# Building a helical minibinder against a VapC-family toxin

The target is a type II toxin-antitoxin system VapC family toxin from Planctomycetota; toxins of this family are typically ribonucleases. Every structure described here, and every judgement about binding, was computed, and nothing was measured in the laboratory.

Target sequence: MIMVVDMSVVLAWYFEEAQTSKALGVLKLIGKNGVLVPELWWCELENGILMGERRARKTPTDSAAFLKLVRALPIETDQTPRRQISDRILDLGRQHQLTAYDATYLELAIRETVPLATFDEALRRSARAMGVSVMPTAG

Starting binder, 67 residues: MTIEEMRELYRAGAFKSAGEAFDSLVEKGVDKQVAAYFALFYALGHKEMEDDFFEFLEELMEEKERQ

Predicted structure:
């Protein structure tokens, strides 16, 4: 089953943060199922890379290598025009006190009826409240 | 390249970086998705996860060969 993966999981891979073992568990799941992302996901990836470079955590060479790896993964980008989903995103943002960014991930997981992988606690709580399976389940 | 050869490269710390690991495996004809998963685990994996990860990787390689 394909799953939605937000940027918190991917950046945990890149920056080797405290949730690395849980993030690697998600890597196994996407290897069998594939990844579905909204278009803004790519912008968030690029922003995370730039911030890592500006904070001297990574070099441009590190960033190029990481992008190469990410681009080799089975990632599909949602092609649904934003104007078709905008009202749902706003409703979810209001209902769950989410940013439009987080609500975009939640809306996609609901619409496609697929699990959502995230380390963001607000997004995890909102997804569970909406009946969306959240990954990792336990860590 | 075999799963055992990949595991030996992992255990030996044969590569300076995930990027080098990816490039090396692709150059040797490994599927790009397989190489990406190896490289991510190479950079990030813990020893206690090794058996589980290489079992997964072997399954993925077998699946790619059937295609």
């Amino acid at each position: 089953m394909i799953m939605v993966v937000d940027m918190s999981v991917v950046l945990a891979w890149y920056f080797e943060e405290a949730q690395t073992s849980k993030a690697l568990g998600v890597l196994k799941l996407i290897g069998k199922n594939g990844v579905l992302v909204p278009e803004l996901w790519w912008c968030e990836l690029e922003n995370g890379i730039l911030m890592g470079e500006r904070r001297a955590r990574k070099t441009p060479t590190d960033s190029a290598a990481f992008l190469k790896l990410v681009r080799a993964l089975p990632i599909e980008t949602d092609q649904t025009p934003r104007r078709q989903i905008s009202d749902r995103i706003l409703d979810l943002g209001r209902q769950h006190q989410l940013t439009a960014y987080d609500a975009t991930y939640l809306e996609l997981a609901i619409r496609e009826t697929v699990p959502l992988a995230t380390f963001d606690e607000a997004l995890r709580r909102s997804a569970r409240a909406m009946g969306v399976s959240v990954m990792p389940t336990a860590g | 390249m075999t799963i055992e050869e990949m595991r030996e490269l992992y255990r030996a710390g044969a590569f300076k970086s995930a990027g080098e690991a990816f490039d090396s495996l692709v150059e040797k004809g490994v599927d790009k998705q397989v190489a990406a998963y190896f490289a991510l685990f190479y950079a990030l994996g813990h020893k206690e996860m090794e058996d589980d990860f290489f079992e997964f990787l072997e399954e993925l390689m077998e699946e790619k060969e059937r295609q």

The starting design was a small helical protein that used three of its helices and one loop. Helix 3 lay at the centre: its Tyr37 and Leu40 reached target Leu27, Ala36, Ala39 and Leu40 met target Leu69, and Leu44 sat against target Trp13 and Leu24. On one side, Phe22 and Asp23 of helix 2 met target Lys68, with Phe22 also covering Leu69 and Ala72. On the other, helix 4 faced target lysines: Asp52 paired with Lys28, Glu59 with Lys32, and Phe56 lay against both. Met49, in the loop before helix 4, touched target Ser21 and Leu24. The site was thus a greasy groove with positive charge along its edges.

Each step below altered the best design so far, called the parent.

## 1. Glu59Gln

The first mutation, Glu59Gln on helix 4, left predicted affinity about where it was, and the parent was kept. Glu59 had formed a salt bridge with target Lys32. Glutamine is similar in size but uncharged, and it held no steady contact with the target. The model apparently did not depend on this one ion pair, perhaps because it sat at the charged edge of the site.

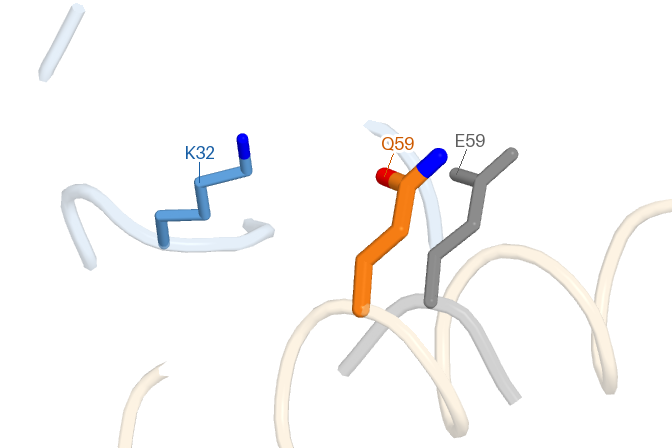
Close-up of Glu59Gln with target Lys32; the old side chain is gray, the new one orange and the target residue blue. Dashes in these pictures mark polar contacts in a single prediction; only those that persist from model to model count as bonds in the text.

## 2. Phe22Leu/Leu40Val/Phe56Leu

Phe22Leu, Leu40Val and Phe56Leu together were expected to give a far weaker binder, so the parent stayed. In the parent, Phe22 covered target Lys68, Leu69 and Ala72, Leu40 touched Leu27 and Leu69, and Phe56 lay on Lys28, Gly31 and Lys32. All three replacements were still greasy but smaller, which probably left the groove less well filled. The new complex was not modelled reliably enough to read its contacts, and the three effects cannot be separated.

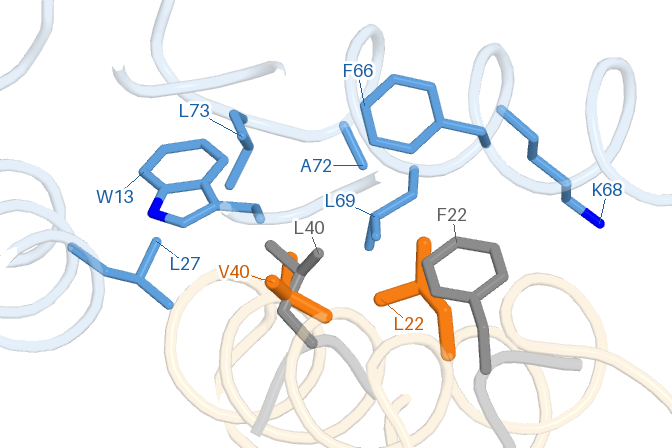
Close-up of Leu40Val and Phe22Leu, with target Trp13, Leu27, Phe66, Lys68, Leu69, Ala72 and Leu73.

## 3. Val26Glu/Ala39Val/Met49Lys

This step combined Val26Glu on helix 2, Ala39Val on helix 3 and Met49Lys in the loop. Predicted affinity decreased, and the parent was retained. Val26 had made no steady contact, while Ala39 touched target Leu69 and Met49 touched Ser21 and Leu24. Again the new placement was too uncertain to interpret, so the contacts cannot say which mutation was responsible.

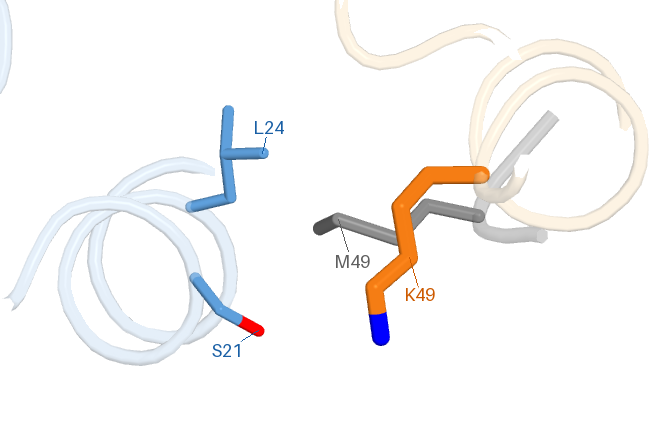
Close-up of Met49Lys with target Ser21 and Leu24.

## 4. Phe56Glu

Phe56Glu on helix 4 was predicted to bind about as well as the parent, which remained in place. The phenylalanine had rested on target Lys28, Gly31 and Lys32; the glutamate instead formed a salt bridge with Lys32. Elsewhere, Tyr37 lost its hydrogen bond to the backbone of target Gly31. A new charge pair in this lysine-rich spot may have made up for the lost aromatic surface.

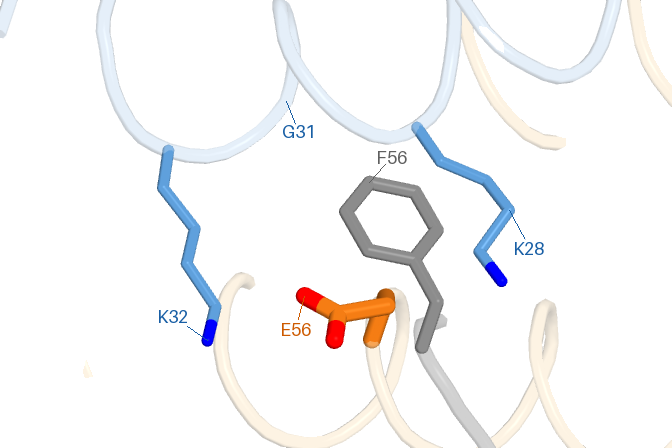
Close-up of Phe56Glu with target Lys28, Gly31 and Lys32.

## 5. Gln33Glu/Val34Ile

With Gln33Glu and Val34Ile, both on helix 3, the design was expected to be a stronger binder, and it became the parent. Position 33 touched target Pro74 before and after, and position 34 had no steady target contact in either model. The listed contacts therefore do not explain the gain, nor do they show which mutation brought it.

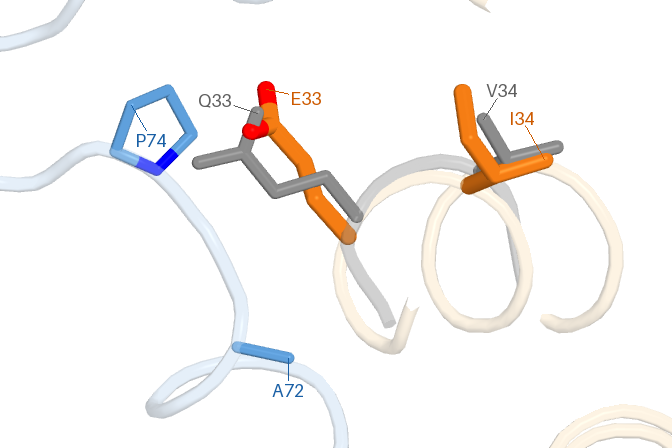
Close-up of Gln33Glu and Val34Ile with target Ala72 and Pro74.

## 6. Leu44Met

Leu44Met, further along helix 3, raised predicted affinity and was carried forward. In the parent, Leu44 met target Trp13, Glu16, Thr20 and Leu24. Methionine kept Trp13 and Thr20 but no longer held Glu16 or Leu24, while the binder's His46 picked up a contact with Thr20. Methionine's longer, more flexible side chain may have suited this pocket, although the contact list alone would not have foretold a gain.

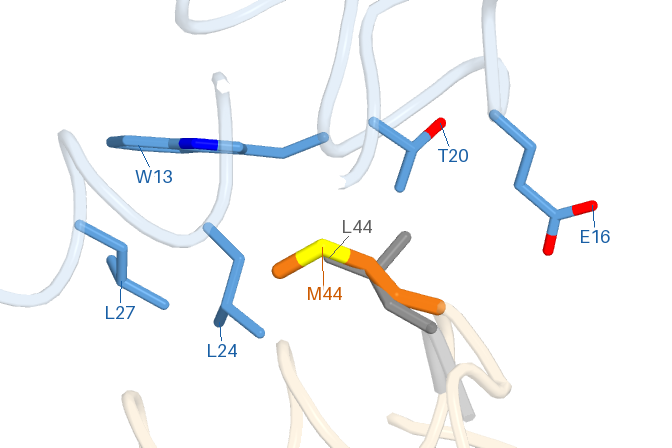
Close-up of Leu44Met with target Trp13, Glu16, Thr20, Leu24 and Leu27.

## 7. Gly19Tyr/Ala43Asp

Gly19Tyr on helix 2 and Ala43Asp on helix 3 were tried together, and predicted affinity fell steeply; the parent was unchanged. Gly19 had only grazed target Ala65, and the tyrosine made a fuller contact there. Ala43 had lightly touched target Glu16, whereas the aspartate held nothing. A negative charge placed near Glu16 would be expected to be unwelcome, but the pair was not tested apart, so the tyrosine's share is unknown.

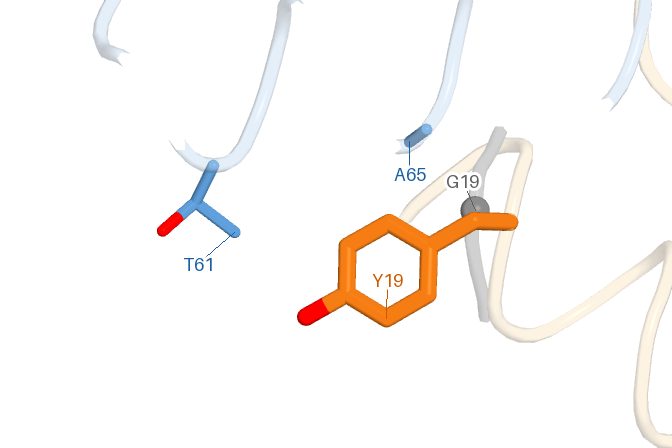
Close-up of Gly19Tyr with target Thr61 and Ala65.

## 8. Phe22Met/Lys32Glu

Here Phe22Met on helix 2 was joined by Lys32Glu at the binder's own position 32, on helix 3. The result was expected to be a weaker binder, and the parent stood. Met22 still covered target Lys68 and Leu69 but lost Ala72, while position 32 merely brushed Ala72 in both models. The loss of aromatic surface at position 22 is a plausible contributor, though the charge reversal at position 32 cannot be ruled out.

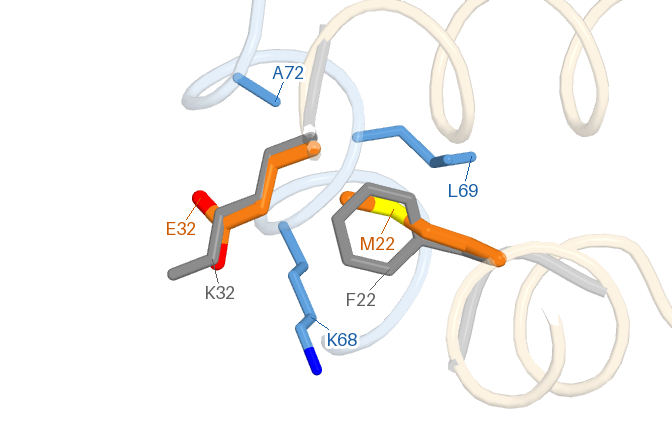
Close-up of Phe22Met and Lys32Glu with target Lys68, Leu69 and Ala72.

## 9. Ala43Leu

Ala43Leu revisited helix 3 on its own, and predicted affinity increased; leucine joined the parent. Alanine had made only a slight contact with target Glu16. Leucine reached target Tyr14 and Phe66 instead. Its larger greasy side chain probably buried more surface against these two aromatic residues.

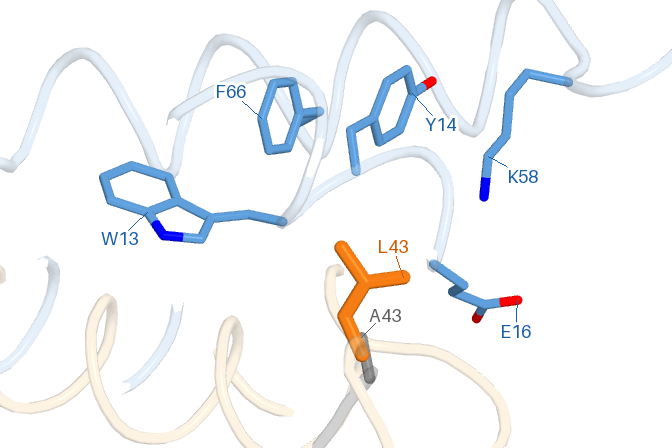
Close-up of Ala43Leu with target Trp13, Tyr14, Glu16, Lys58 and Phe66.

## 10. Glu33Leu/Tyr37Leu/Asp52Gln

Three mutations came together: Glu33Leu and Tyr37Leu on helix 3, and Asp52Gln on helix 4. The combination was predicted to be a stronger binder and became the new parent. Leu33 kept target Pro74 and added Gly31 and Leu73. Leu37 held Leu27 and Gly31 but gave up Leu73 and the hydrogen bond to the backbone of Gly31. Gln52 replaced the salt bridge to target Lys28 with a hydrogen bond. Phe53 gained Leu24, and Phe56 let go of Gly31. The extra greasy contact at position 33 may have helped, but no single mutation can take the credit.

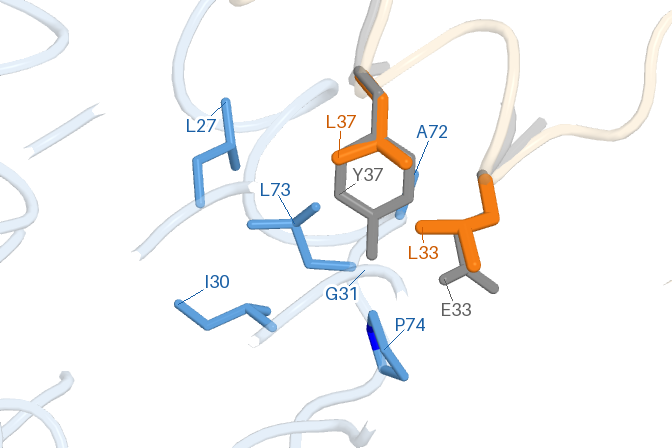
Close-up of Tyr37Leu and Glu33Leu with target Leu27, Ile30, Gly31, Ala72, Leu73 and Pro74.

## 11. Gly19Ala/Phe22Asp

Gly19Ala and Phe22Asp, both on helix 2, were expected to weaken binding greatly, and the parent was kept. Ala19 still grazed target Ala65 but no longer Lys68. Asp22 formed a salt bridge with Lys68 and held on to Leu69, yet lost Ala72. One added ion pair seemingly could not replace the greasy surface of Phe22, with the caveat that position 19 changed too.

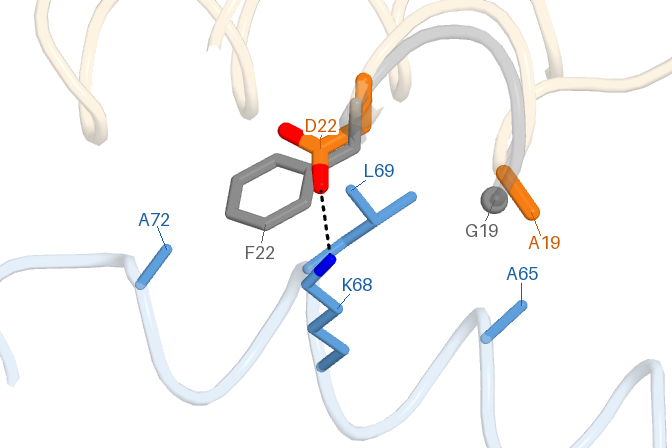
Close-up of Phe22Asp and Gly19Ala with target Ala65, Lys68, Leu69 and Ala72.

## 12. Leu37Phe/Ala39Arg/Met49Gly

Leu37Phe, Ala39Arg and Met49Gly together brought a large drop in predicted affinity, so the parent did not change. Leu37 had touched target Leu27 and Gly31, Ala39 had met Leu69, and Met49 had covered Ser21 and Leu24. No trustworthy new contacts could be read from the model. A bulky, charged arginine where a small alanine faced Leu69 is one likely problem, but the three mutations were not separated.

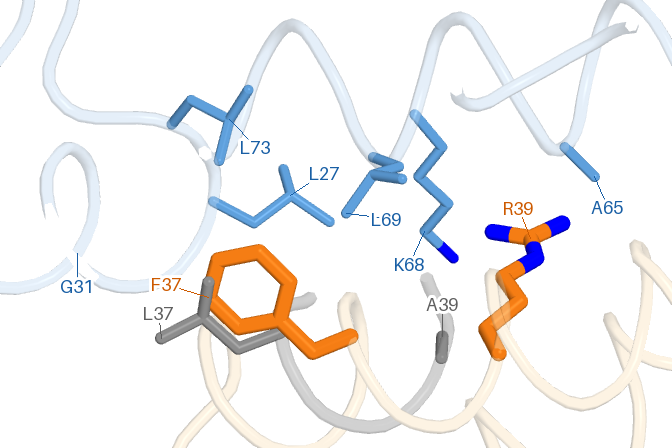
Close-up of Leu37Phe and Ala39Arg with target Leu27, Gly31, Ala65, Lys68, Leu69 and Leu73.

## 13. Phe56Val

Phe56Val on helix 4 was predicted to bind far more weakly, and phenylalanine stayed in the parent. Both residues touched target Lys28. Around them, Glu59 and Leu60 gained contacts with target Lys32, but Leu37 lost Gly31, Leu43 lost Phe66 and Gln52 lost its hydrogen bond to Lys28. Valine is smaller and not aromatic, and probably supported this edge less well.

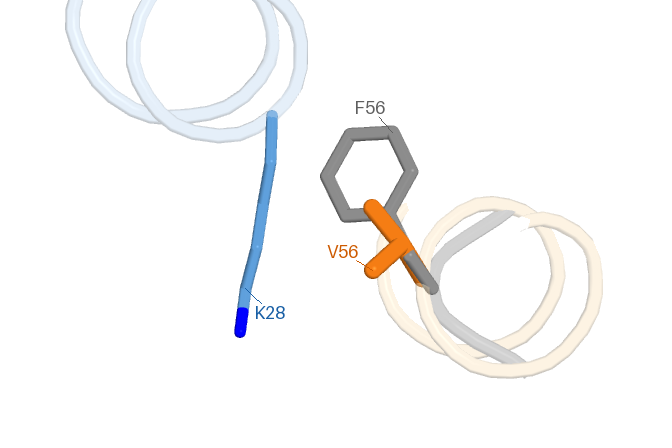
Close-up of Phe56Val with target Lys28.

## 14. Phe56Met

At the same position, Phe56Met also cut predicted affinity heavily, leaving the parent as it was. Methionine kept target Lys28, yet Ala36 lost Leu69 and Gln52 again lost its hydrogen bond to Lys28. Since methionine is a fairly long side chain, length alone did not seem to be enough; the aromatic ring itself may have mattered.

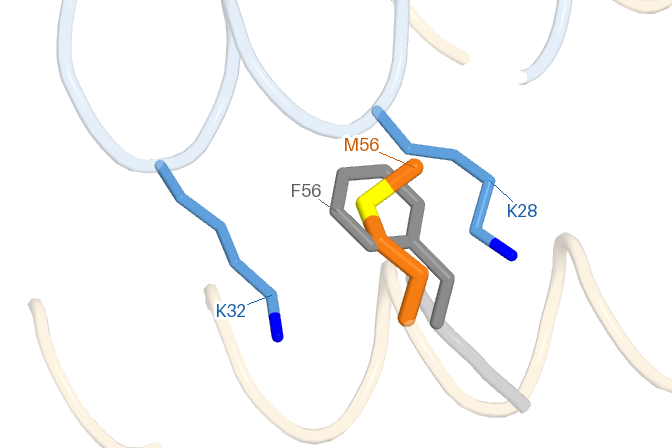
Close-up of Phe56Met with target Lys28 and Lys32.

## 15. Met49Lys

Met49Lys, now alone in the loop, made almost no difference to predicted affinity, and the parent was retained. Methionine had touched target Ser21 and Leu24; lysine kept only Leu24. The long aliphatic part of lysine may have stood in for much of the methionine.

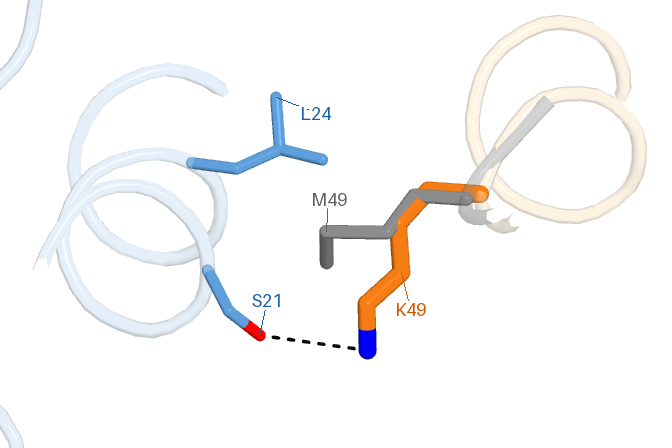
Close-up of Met49Lys with target Ser21 and Leu24.

## 16. Asp23Glu/Leu40Ile/Phe53Leu

Asp23Glu, Leu40Ile and Phe53Leu touched helices 2, 3 and 4 at once. The design was expected to be a much weaker binder, and the parent held. Glu23 preserved the salt bridge with target Lys68. Ile40 exchanged Phe66 for Trp13 while keeping Leu27, Leu69 and Leu73, and Leu53 lost Leu24. Phe41 and Phe56 gained contacts, but Phe22 let go of Lys68, and Leu33 lost both Gly31 and Pro74. The smaller, non-aromatic residue at position 53 may have contributed; the mixture prevents a firmer reading.

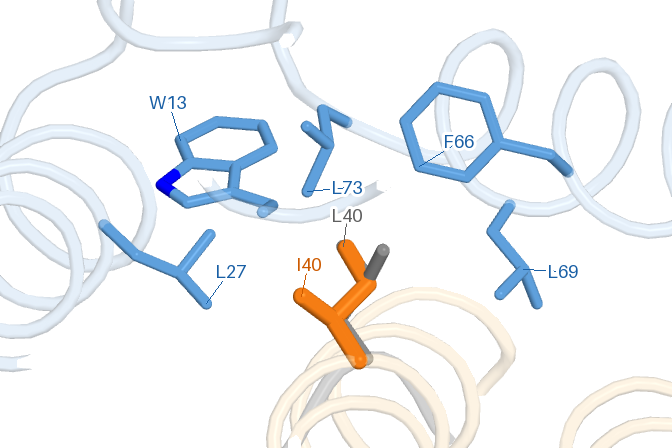
Close-up of Leu40Ile with target Trp13, Leu27, Phe66, Leu69 and Leu73.

## 17. Leu37Pro

A single mutation in helix 3, Leu37Pro, caused a severe decrease in predicted affinity, and the parent was kept. Leu37 had met target Leu27 and Gly31; proline only brushed Leu27. Leu33 also lost Gly31 and Leu73, and Ala36 lost Leu69. Proline fits poorly within a helix, so it probably disturbed its neighbours as well as its own contact.

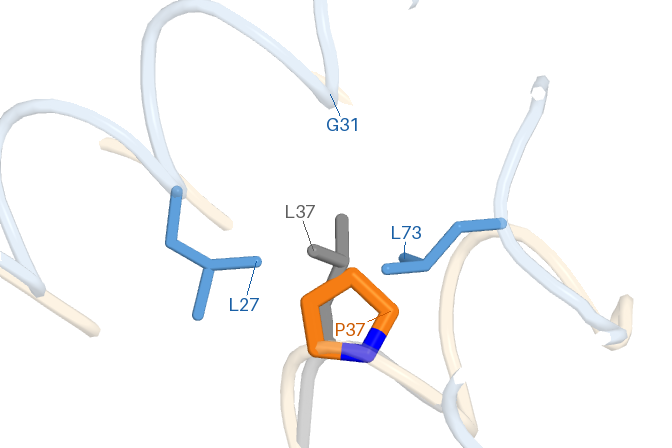
Close-up of Leu37Pro with target Leu27, Gly31 and Leu73.

## 18. Leu60Tyr

Leu60Tyr, near the end of the helix 4 contact surface, was expected to make a weaker binder, and the parent remained. Leucine had touched target Gly31, whereas tyrosine moved to target Lys32, and Leu33 lost its own contact with Gly31. The larger side chain may have been too bulky to sit beside Gly31.

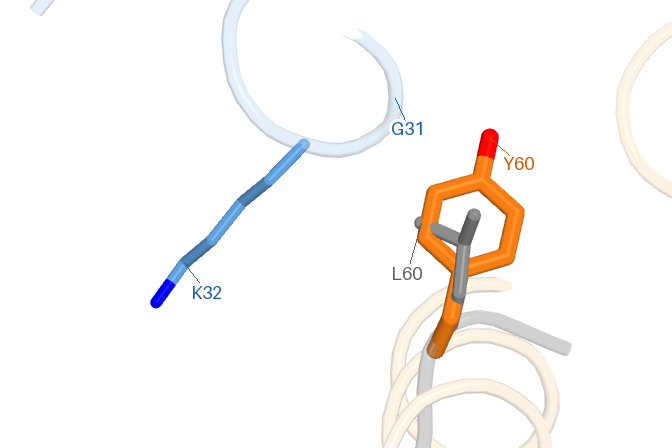
Close-up of Leu60Tyr with target Gly31 and Lys32.

## The best design and what this target wants

The best design was the one reached at step 10. It differed from the start by Gln33Leu, Val34Ile, Tyr37Leu, Ala43Leu, Leu44Met and Asp52Gln, and was predicted to be a far stronger binder.

Final binder: MTIEEMRELYRAGAFKSAGEAFDSLVEKGVDKLIAALFALFYLMGHKEMEDQFFEFLEELMEEKERQ

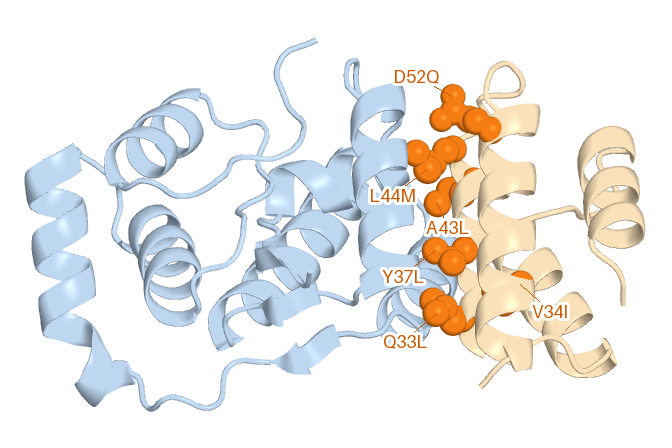
The whole final complex, with the target pale blue, the binder pale orange and the side chains that differ from the start shown as orange spheres.

The predictions favor a greasy helix 3 laid along the target's groove. Position 43 wants a leucine against Tyr14 and Phe66, and position 44 a methionine against Trp13 and Thr20; each was supported by a mutation made alone. Leucine at 33 and 37 also belongs to the best design, though it arrived in company. Proline at 37 should be avoided. Ala39 and Leu40 are best left alone, since every change there came with a loss, always alongside other mutations.

On the flanks, Phe22 is worth keeping over Lys68, Leu69 and Ala72: leucine, methionine and aspartate all accompanied weaker predictions, though never alone. Phe56 is favored beside Lys28 in the final setting, where valine and methionine each failed to replace it; glutamate was tolerated only in the starting design and was not retested. Leucine at 60 is preferred to tyrosine.

Charge is a subtler matter. The target's lysines invite acidic or polar partners, such as Asp23 with Lys68 and Gln52 with Lys28, but losing the Glu59 salt bridge cost almost nothing in the starting design. Position 49 accepted lysine when tested alone. The predictions therefore favor filling the groove first and treating charge pairs at the rim as support, while keeping negative charge away from Glu16.